The target is a TRAM domain-containing protein.

Target sequence: MLDTSTIIDGRIADISQTGFIVGTLVVPRFVLNELQRIADSADTMRRNRGRRGLEILNRLQKDATVPIEIVDTDVEGIADVDGKLVKMARDQHCPIITNDFNLNRVAELQGVKVLNINELANAIKPVLLPGEDIHIKIMQDGKELGQGVGYLDDGTMIVVENGRQFMNMMIEVTVTRVLQTVAGRMIFAHPKQQANIASNPAPAPQSSLKQRQA

Starting minibinder sequence: QPRAFEFENPEDEELIGQIWRRLYELARAESEEEKERIREELDELFERAARSEAAFFFRQAMLRGVVYYFEMSGQEEEKERVYERIQEIFEANQ

Modelled complex:
Amino acid sequence: MLDTSTIIDGRIADISQTGFIVGTLVVPRFVLNELQRIADSADTMRRNRGRRGLEILNRLQKDATVPIEIVDTDVEGIADVDGKLVKMARDQHCPIITNDFNLNRVAELQGVKVLNINELANAIKPVLLPGEDIHIKIMQDGKELGQGVGYLDDGTMIVVENGRQFMNMMIEVTVTRVLQTVAGRMIFAHPKQQANIASNPAPAPQSSLKQRQA
Amino acid sequence: QPRAFEFENPEDEELIGQIWRRLYELARAESEEEKERIREELDELFERAARSEAAFFFRQAMLRGVVYYFEMSGQEEEKERVYERIQEIFEANQ
Repeated sequence: MLDTSTIIDGRIADISQTGFIVGTLVVPRFVLNELQRIADSADTMRRNRGRRGLEILNRLQKDATVPIEIVDTDVEGIADVDGKLVKMARDQHCPIITNDFNLNRVAELQGVKVLNINELANAIKPVLLPGEDIHIKIMQDGKELGQGVGYLDDGTMIVVENGRQFMNMMIEVTVTRVLQTVAGRMIFAHPKQQANIASNPAPAPQSSLKQRQA
Repeated sequence: QPRAFEFENPEDEELIGQIWRRLYELARAESEEEKERIREELDELFERAARSEAAFFFRQAMLRGVVYYFEMSGQEEEKERVYERIQEIFEANQ
């Protein structure tokens, strides 16, 4: 069962094309009605999000890989969409697919299974292994003496032992440990040797790019 | 291969630094009075981060920062409280 936030996010359409989803995607009419109201908002940001959601729903309907059903069942006596979703999911013994933090909490308290796209996305990201090298900019001090902190594009936090001396510099670091947390992955690393850091210039012509100094 | 992140806006680079300092100070604060003052300052900084063009990155980085600063101190309740507060503020600003 899809909520409004999942449809607006849009990754569900790409995931459905993979064949990993088994069963039927269910969109209640009241979720569709909420998308329509957002798409008709006077606020430009909300309106663009609502229109994106309607585009994603159209993509889901065109994809034959996973059946999608828009159901007219409504939940009487409940005014808000989140409450309707939780009750409907309980009554039908089916999970809710949502990225909404508050809906996730309410659903869990009522014994409804939640499938979170952000959790899936974090689980399937390519694993950085100990011994692999990455480039990062040292942006912050760490909590321990001599540590520096940088980030990857996806928000993955890199804690670099002895990285503080390279504050505001783009350096090459070697992964030493990967830690999975409730907030996502955190990576521990140390600087690669000084010569290797200095020898990482802009890419040369393709025939010479294959060689990176260790 | 993952790409290194860099802020386009210098004000956001300063903002992330302010947030990290206050998280560090909260993890080390000893009095409830000092903790409450820091929590109020953090709420203000979280609101600014939620309205930034880099709001998605701020949310991801700050949630990891909460785990990073509170894990060693054994402050599980404060970790969960700050974690939930970030989520509430960012969802309210959509």

All structures and binding changes here come from computational modelling of the interface, not from measurement.

The first variant changes alanine 27 to tyrosine in the binder's first helix, and it outperforms the starting design in silico. Ala27 has no stable contact with the target, whereas the longer Tyr27 just reaches the target's Lys143. An aromatic ring can shelter a lysine's hydrocarbon stem, which may help, though the binder's Glu84 also gains contact with the target's Arg105. This variant becomes the incumbent, the design on which further edits are made.

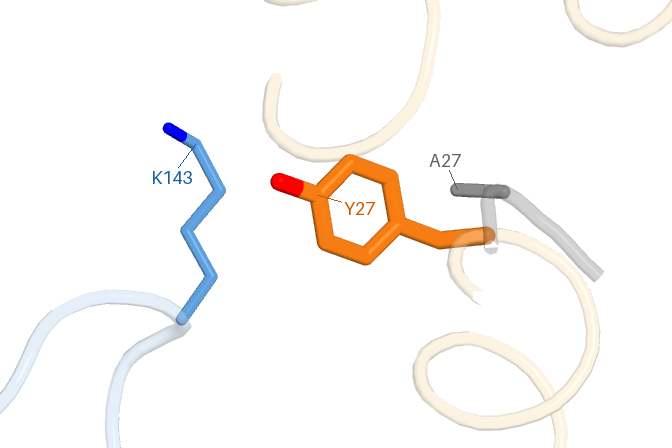
Alanine 27 to tyrosine beside target Lys143, with the old side chain gray, the new one orange and the target blue. Throughout, dashed lines are the polar contacts of just the one model drawn; the text counts only contacts that most of the models share.

Changing phenylalanine 5 to tyrosine in the N-terminal loop, together with arginine 64 to asparagine in helix 3, leaves predicted binding about the same. Tyr5 keeps the backbone hydrogen bond to the target's Tyr151. The shorter Asn64 gives up the target's Thr156, Ala183 and Arg185 but still bonds to its Gly155 backbone and touches its Met157. Either those losses cost little or other changes offset them. Neither edit is kept.

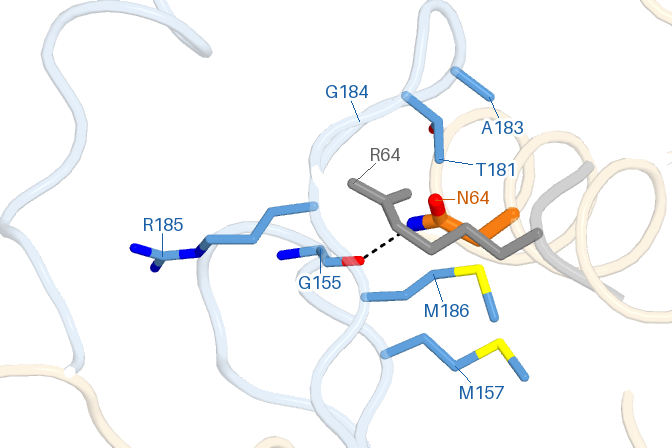
Arginine 64 to asparagine, with target residues including Gly155, Met157 and Arg185.

With tryptophan 20 changed to tyrosine in helix 1, the binder is predicted to bind more weakly. Tyr20 still meets the target's Gln140, Tyr151 and Met157, but no longer its Val149. The larger indole probably fills this partly hydrophobic patch better, and Trp20 stays.

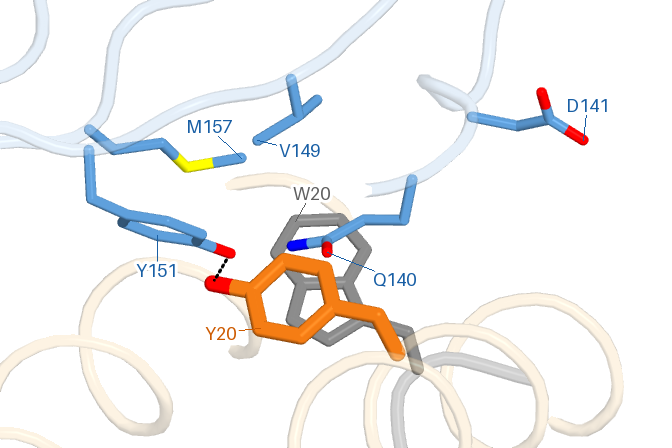
Tryptophan 20 to tyrosine among target Gln140, Val149, Tyr151 and Met157.

A variant changing glutamate 91 to glycine in helix 4 underperforms the incumbent in silico. Although Glu91 lies near the like charge of the target's Asp100, it hydrogen-bonds to the target's Asn102 and Phe101 backbone. Glycine loses these bonds and may also loosen the helix, apparently outweighing any relief from repulsion. Glu91 remains.

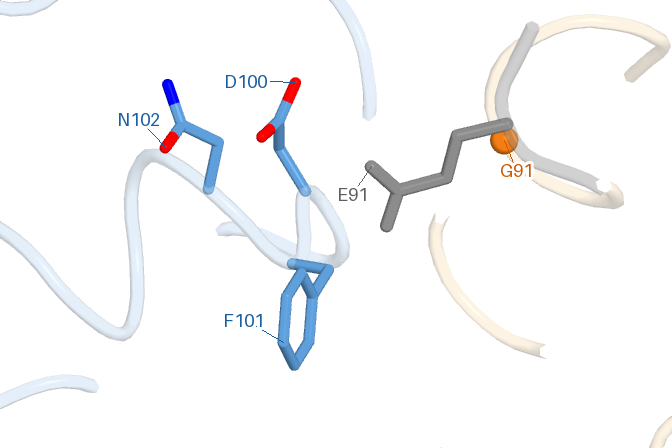
Glutamate 91 to glycine near target Asp100, Phe101 and Asn102.

Pairing arginine 64 to lysine with tyrosine 69 to histidine, both in helix 3, gives a variant predicted to bind worse. Lys64 preserves much of arginine's contact around the target's Gly155 and Ala183, but His69 only grazes the target's Lys143, against which Tyr69 rests. The binder's Trp20 also loses the target's Tyr151. Poorer cover for the target's lysine is a plausible cause, but the edits cannot be judged separately, and both are dropped.

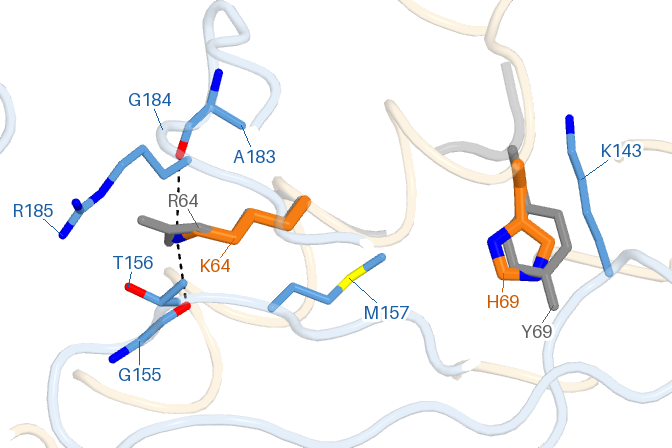
Arginine 64 to lysine and tyrosine 69 to histidine, with target residues including Lys143, Gly155 and Ala183.

Isoleucine 16 to glutamine in helix 1 comes with tyrosine 83 to tryptophan in helix 4, and this variant is predicted to bind more tightly. Gln16 lies against the target's Gln140, as isoleucine does. Trp83 retains the target's Phe101 and Ala183 and adds its Val182, suggesting that a broader ring suits this nonpolar surface. The credit belongs to the pair, and both edits enter the incumbent.

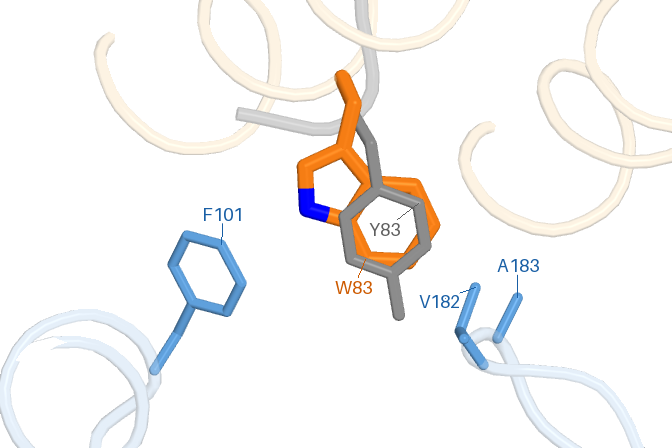
Tyrosine 83 to tryptophan beside target Phe101, Val182 and Ala183.

On its own, arginine 64 to asparagine performs on a par with the new incumbent in silico. Arg64 hydrogen-bonds to the target backbone at Gly155, Ala183 and Arg185, while Asn64 keeps only the Gly155 bond and contact with the target's Met157. Arginine's wider network therefore seems to add little, perhaps because ordering a long, charged side chain has its own cost. The incumbent is unchanged.

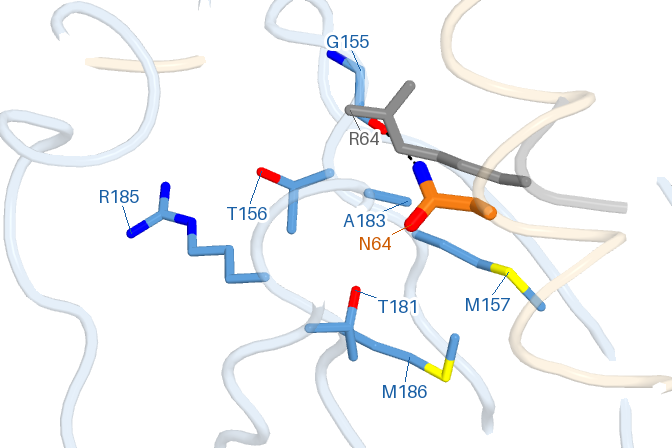
Arginine 64 to asparagine near target Gly155, Met157, Ala183 and Arg185.

The edit of tryptophan 83 to aspartate yields a design predicted to bind worse. Asp83 makes no lasting contact where tryptophan covers the target's Phe101, Val182 and Ala183, and the binder's Gln87 also parts from Phe101. A short, charged side chain is presumably a poor match for this hydrophobic patch. Trp83 is retained.

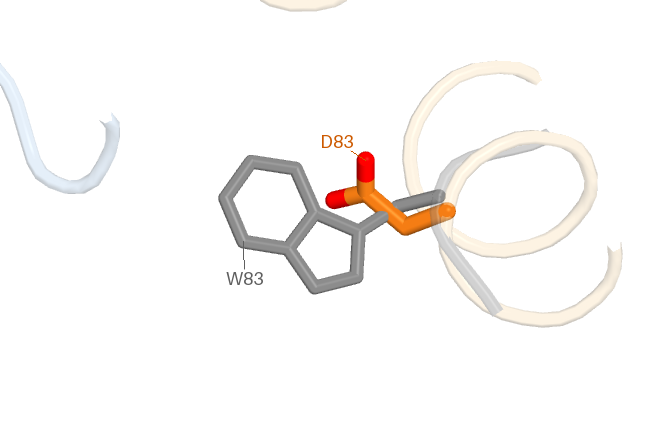
Tryptophan 83 to aspartate, with the old binder laid onto the new pose and no target residue close enough to draw.

In the N-terminal loop, arginine 3 to asparagine makes no appreciable difference to predicted binding. Both residues pair backbone to backbone with the target's Asp153, an interaction that needs no arginine side chain. Asn3 adds a hydrogen bond to that aspartate, while the binder's Trp83 loses the target's Phe101. The edit is not carried forward.

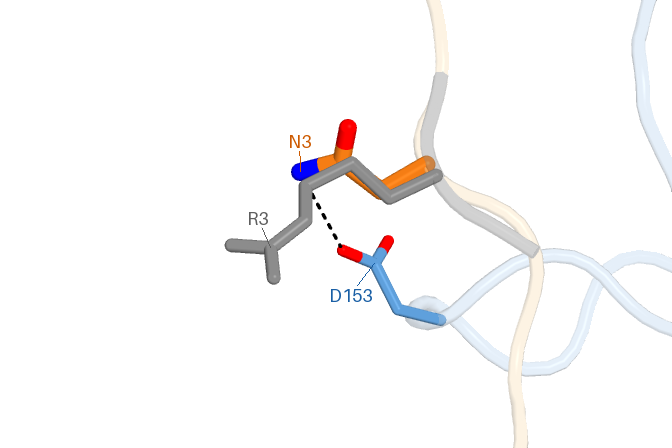
Arginine 3 to asparagine beside target Asp153.

A variant combining glutamine 16 to aspartate with arginine 64 to histidine roughly matches the incumbent in silico. Asp16 hydrogen-bonds to the target's Gln140 instead of simply lying against it. His64 loses the bond to the target's Arg185 but still engages its Gly155, Met157 and Ala183. Both sites appear to accept other polar residues, although opposing effects could cancel. Gln16 and Arg64 stay.

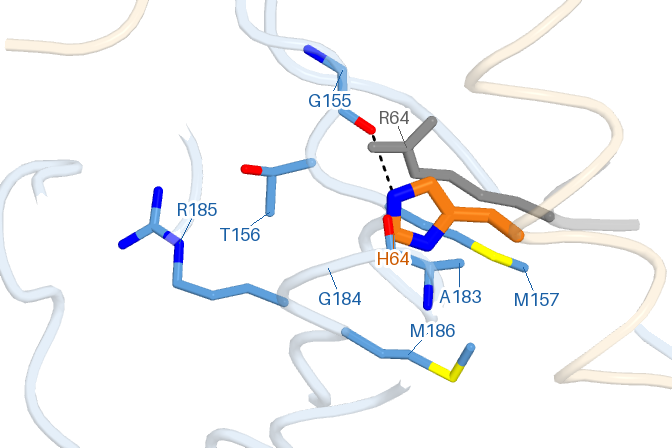
Arginine 64 to histidine among target Gly155, Met157, Ala183 and Gly184.

When the edit is tyrosine 68 to phenylalanine, in helix 3, the design is predicted to bind more weakly. The ring still sits among the target's Gly142, Lys143, Met157, Val159 and Met186. Without the hydroxyl, however, the side chain cannot hydrogen-bond to the target's Gln147 or Lys143 backbone, which probably explains the decline. Tyr68 is kept.

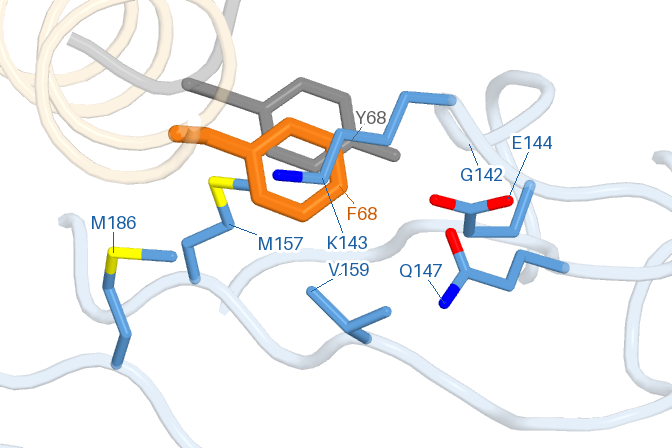
Tyrosine 68 to phenylalanine, with target residues including Lys143, Gln147, Met157 and Met186.

Next door in the same helix, valine 67 to histidine underperforms in silico. His67 keeps valine's contact with the target's Thr181 and reaches its Met186, but the binder's Met72 loses that methionine. The bulkier, more polar ring may displace a better hydrophobic contact. Val67 remains.

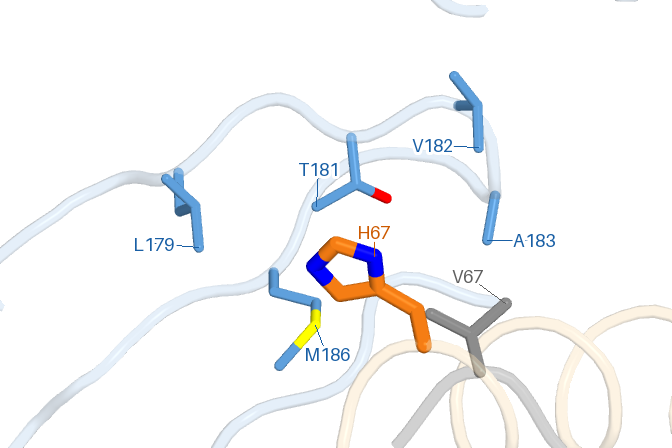
Valine 67 to histidine near target Leu179, Thr181 and Met186.

The variant changing arginine 3 to phenylalanine is predicted to bind far worse. Arg3 pairs with the backbone of the target's Asp153, but with Phe3 the binder cannot be placed reliably on the target. There are thus no trustworthy new contacts to explain the loss. Since asparagine is tolerated, this loop position may need a polar residue more than a positive charge. The incumbent stands.

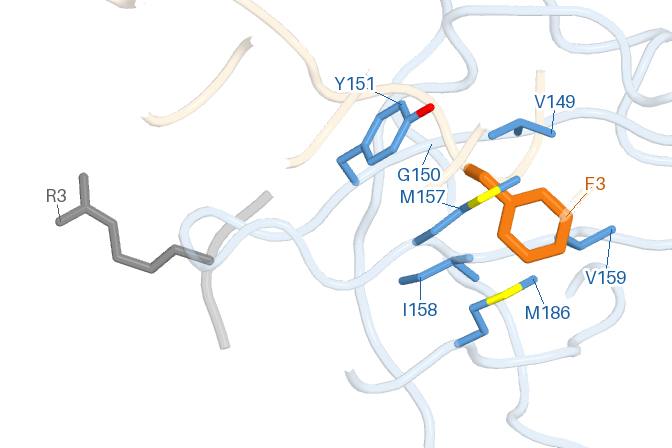
Arginine 3 to phenylalanine, with the variant laid onto the earlier design's pose and target residues including Val149, Tyr151 and Met157.

With tyrosine 69 changed to phenylalanine in helix 3, the binder is predicted to bind better. Either ring rests on the target's Lys143, and the binder's Val67 now also reaches the target's Met186. The contacts explain the gain only in part, but a nonpolar ring may suit the lysine's stem better than tyrosine or histidine does. Phe69 joins the incumbent.

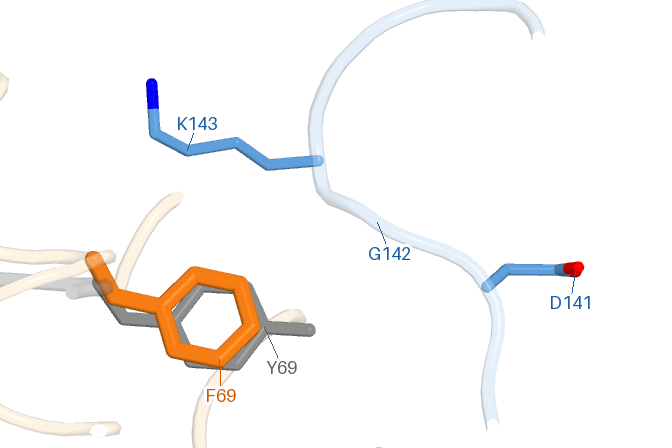
Tyrosine 69 to phenylalanine beside target Asp141, Gly142 and Lys143.

Together, glutamine 16 to threonine and glutamate 91 to glutamine underperform the incumbent in silico. Gln16 lies against the target's Gln140 and, in this incumbent, hydrogen-bonds to its Tyr151, whereas Thr16 merely brushes its Met139 and Gln140. Gln91 removes the like charge near the target's Asp100, but loses its Phe101 and only skims its Asn102. Either loosened site could be responsible, and neither edit is adopted.

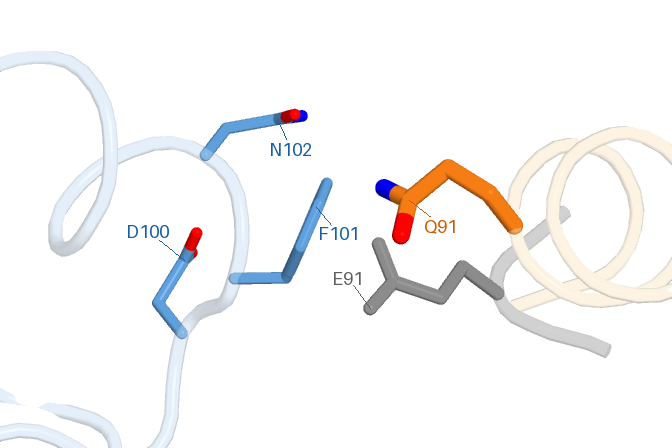
Glutamate 91 to glutamine near target Asp100, Phe101 and Asn102.

The best design overall combines isoleucine 16 to glutamine, alanine 27 to tyrosine, tyrosine 69 to phenylalanine and tyrosine 83 to tryptophan. It is predicted to bind far better than the start, and its interface is modelled with confidence.

Final sequence: QPRAFEFENPEDEELQGQIWRRLYELYRAESEEEKERIREELDELFERAARSEAAFFFRQAMLRGVVYFFEMSGQEEEKERVWERIQEIFEANQ

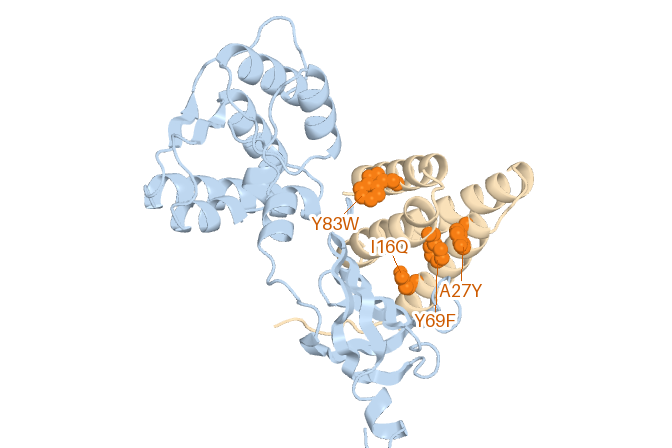
The whole final complex, with the target pale blue, the binder pale orange and the side chains that differ from the start as orange spheres.

For this target, the predictions favor an interface carried by aromatic side chains, each matched to its site. Binder position 20 does better with tryptophan, spanning the target's Gln140, Val149 and Met157. Position 68 calls for tyrosine, whose hydroxyl bonds to the target's Gln147 and Lys143 backbone, while Phe69 and Tyr27 lay their rings against that lysine. Position 83 suits a large ring over the target's Val182 and Ala183. Around these, the predictions favor a compact valine at 67 and a glutamate at 91 that reaches the target's Phe101 backbone. Positions 3 and 64, and possibly 16, accept some other polar residues.

The changes to avoid, by these predictions, are a smaller ring at 20, loss of the hydroxyl at 68, histidine at 67, a short acid at 83, glycine at 91 and, above all, phenylalanine at 3, in the loop that pairs with the target's backbone.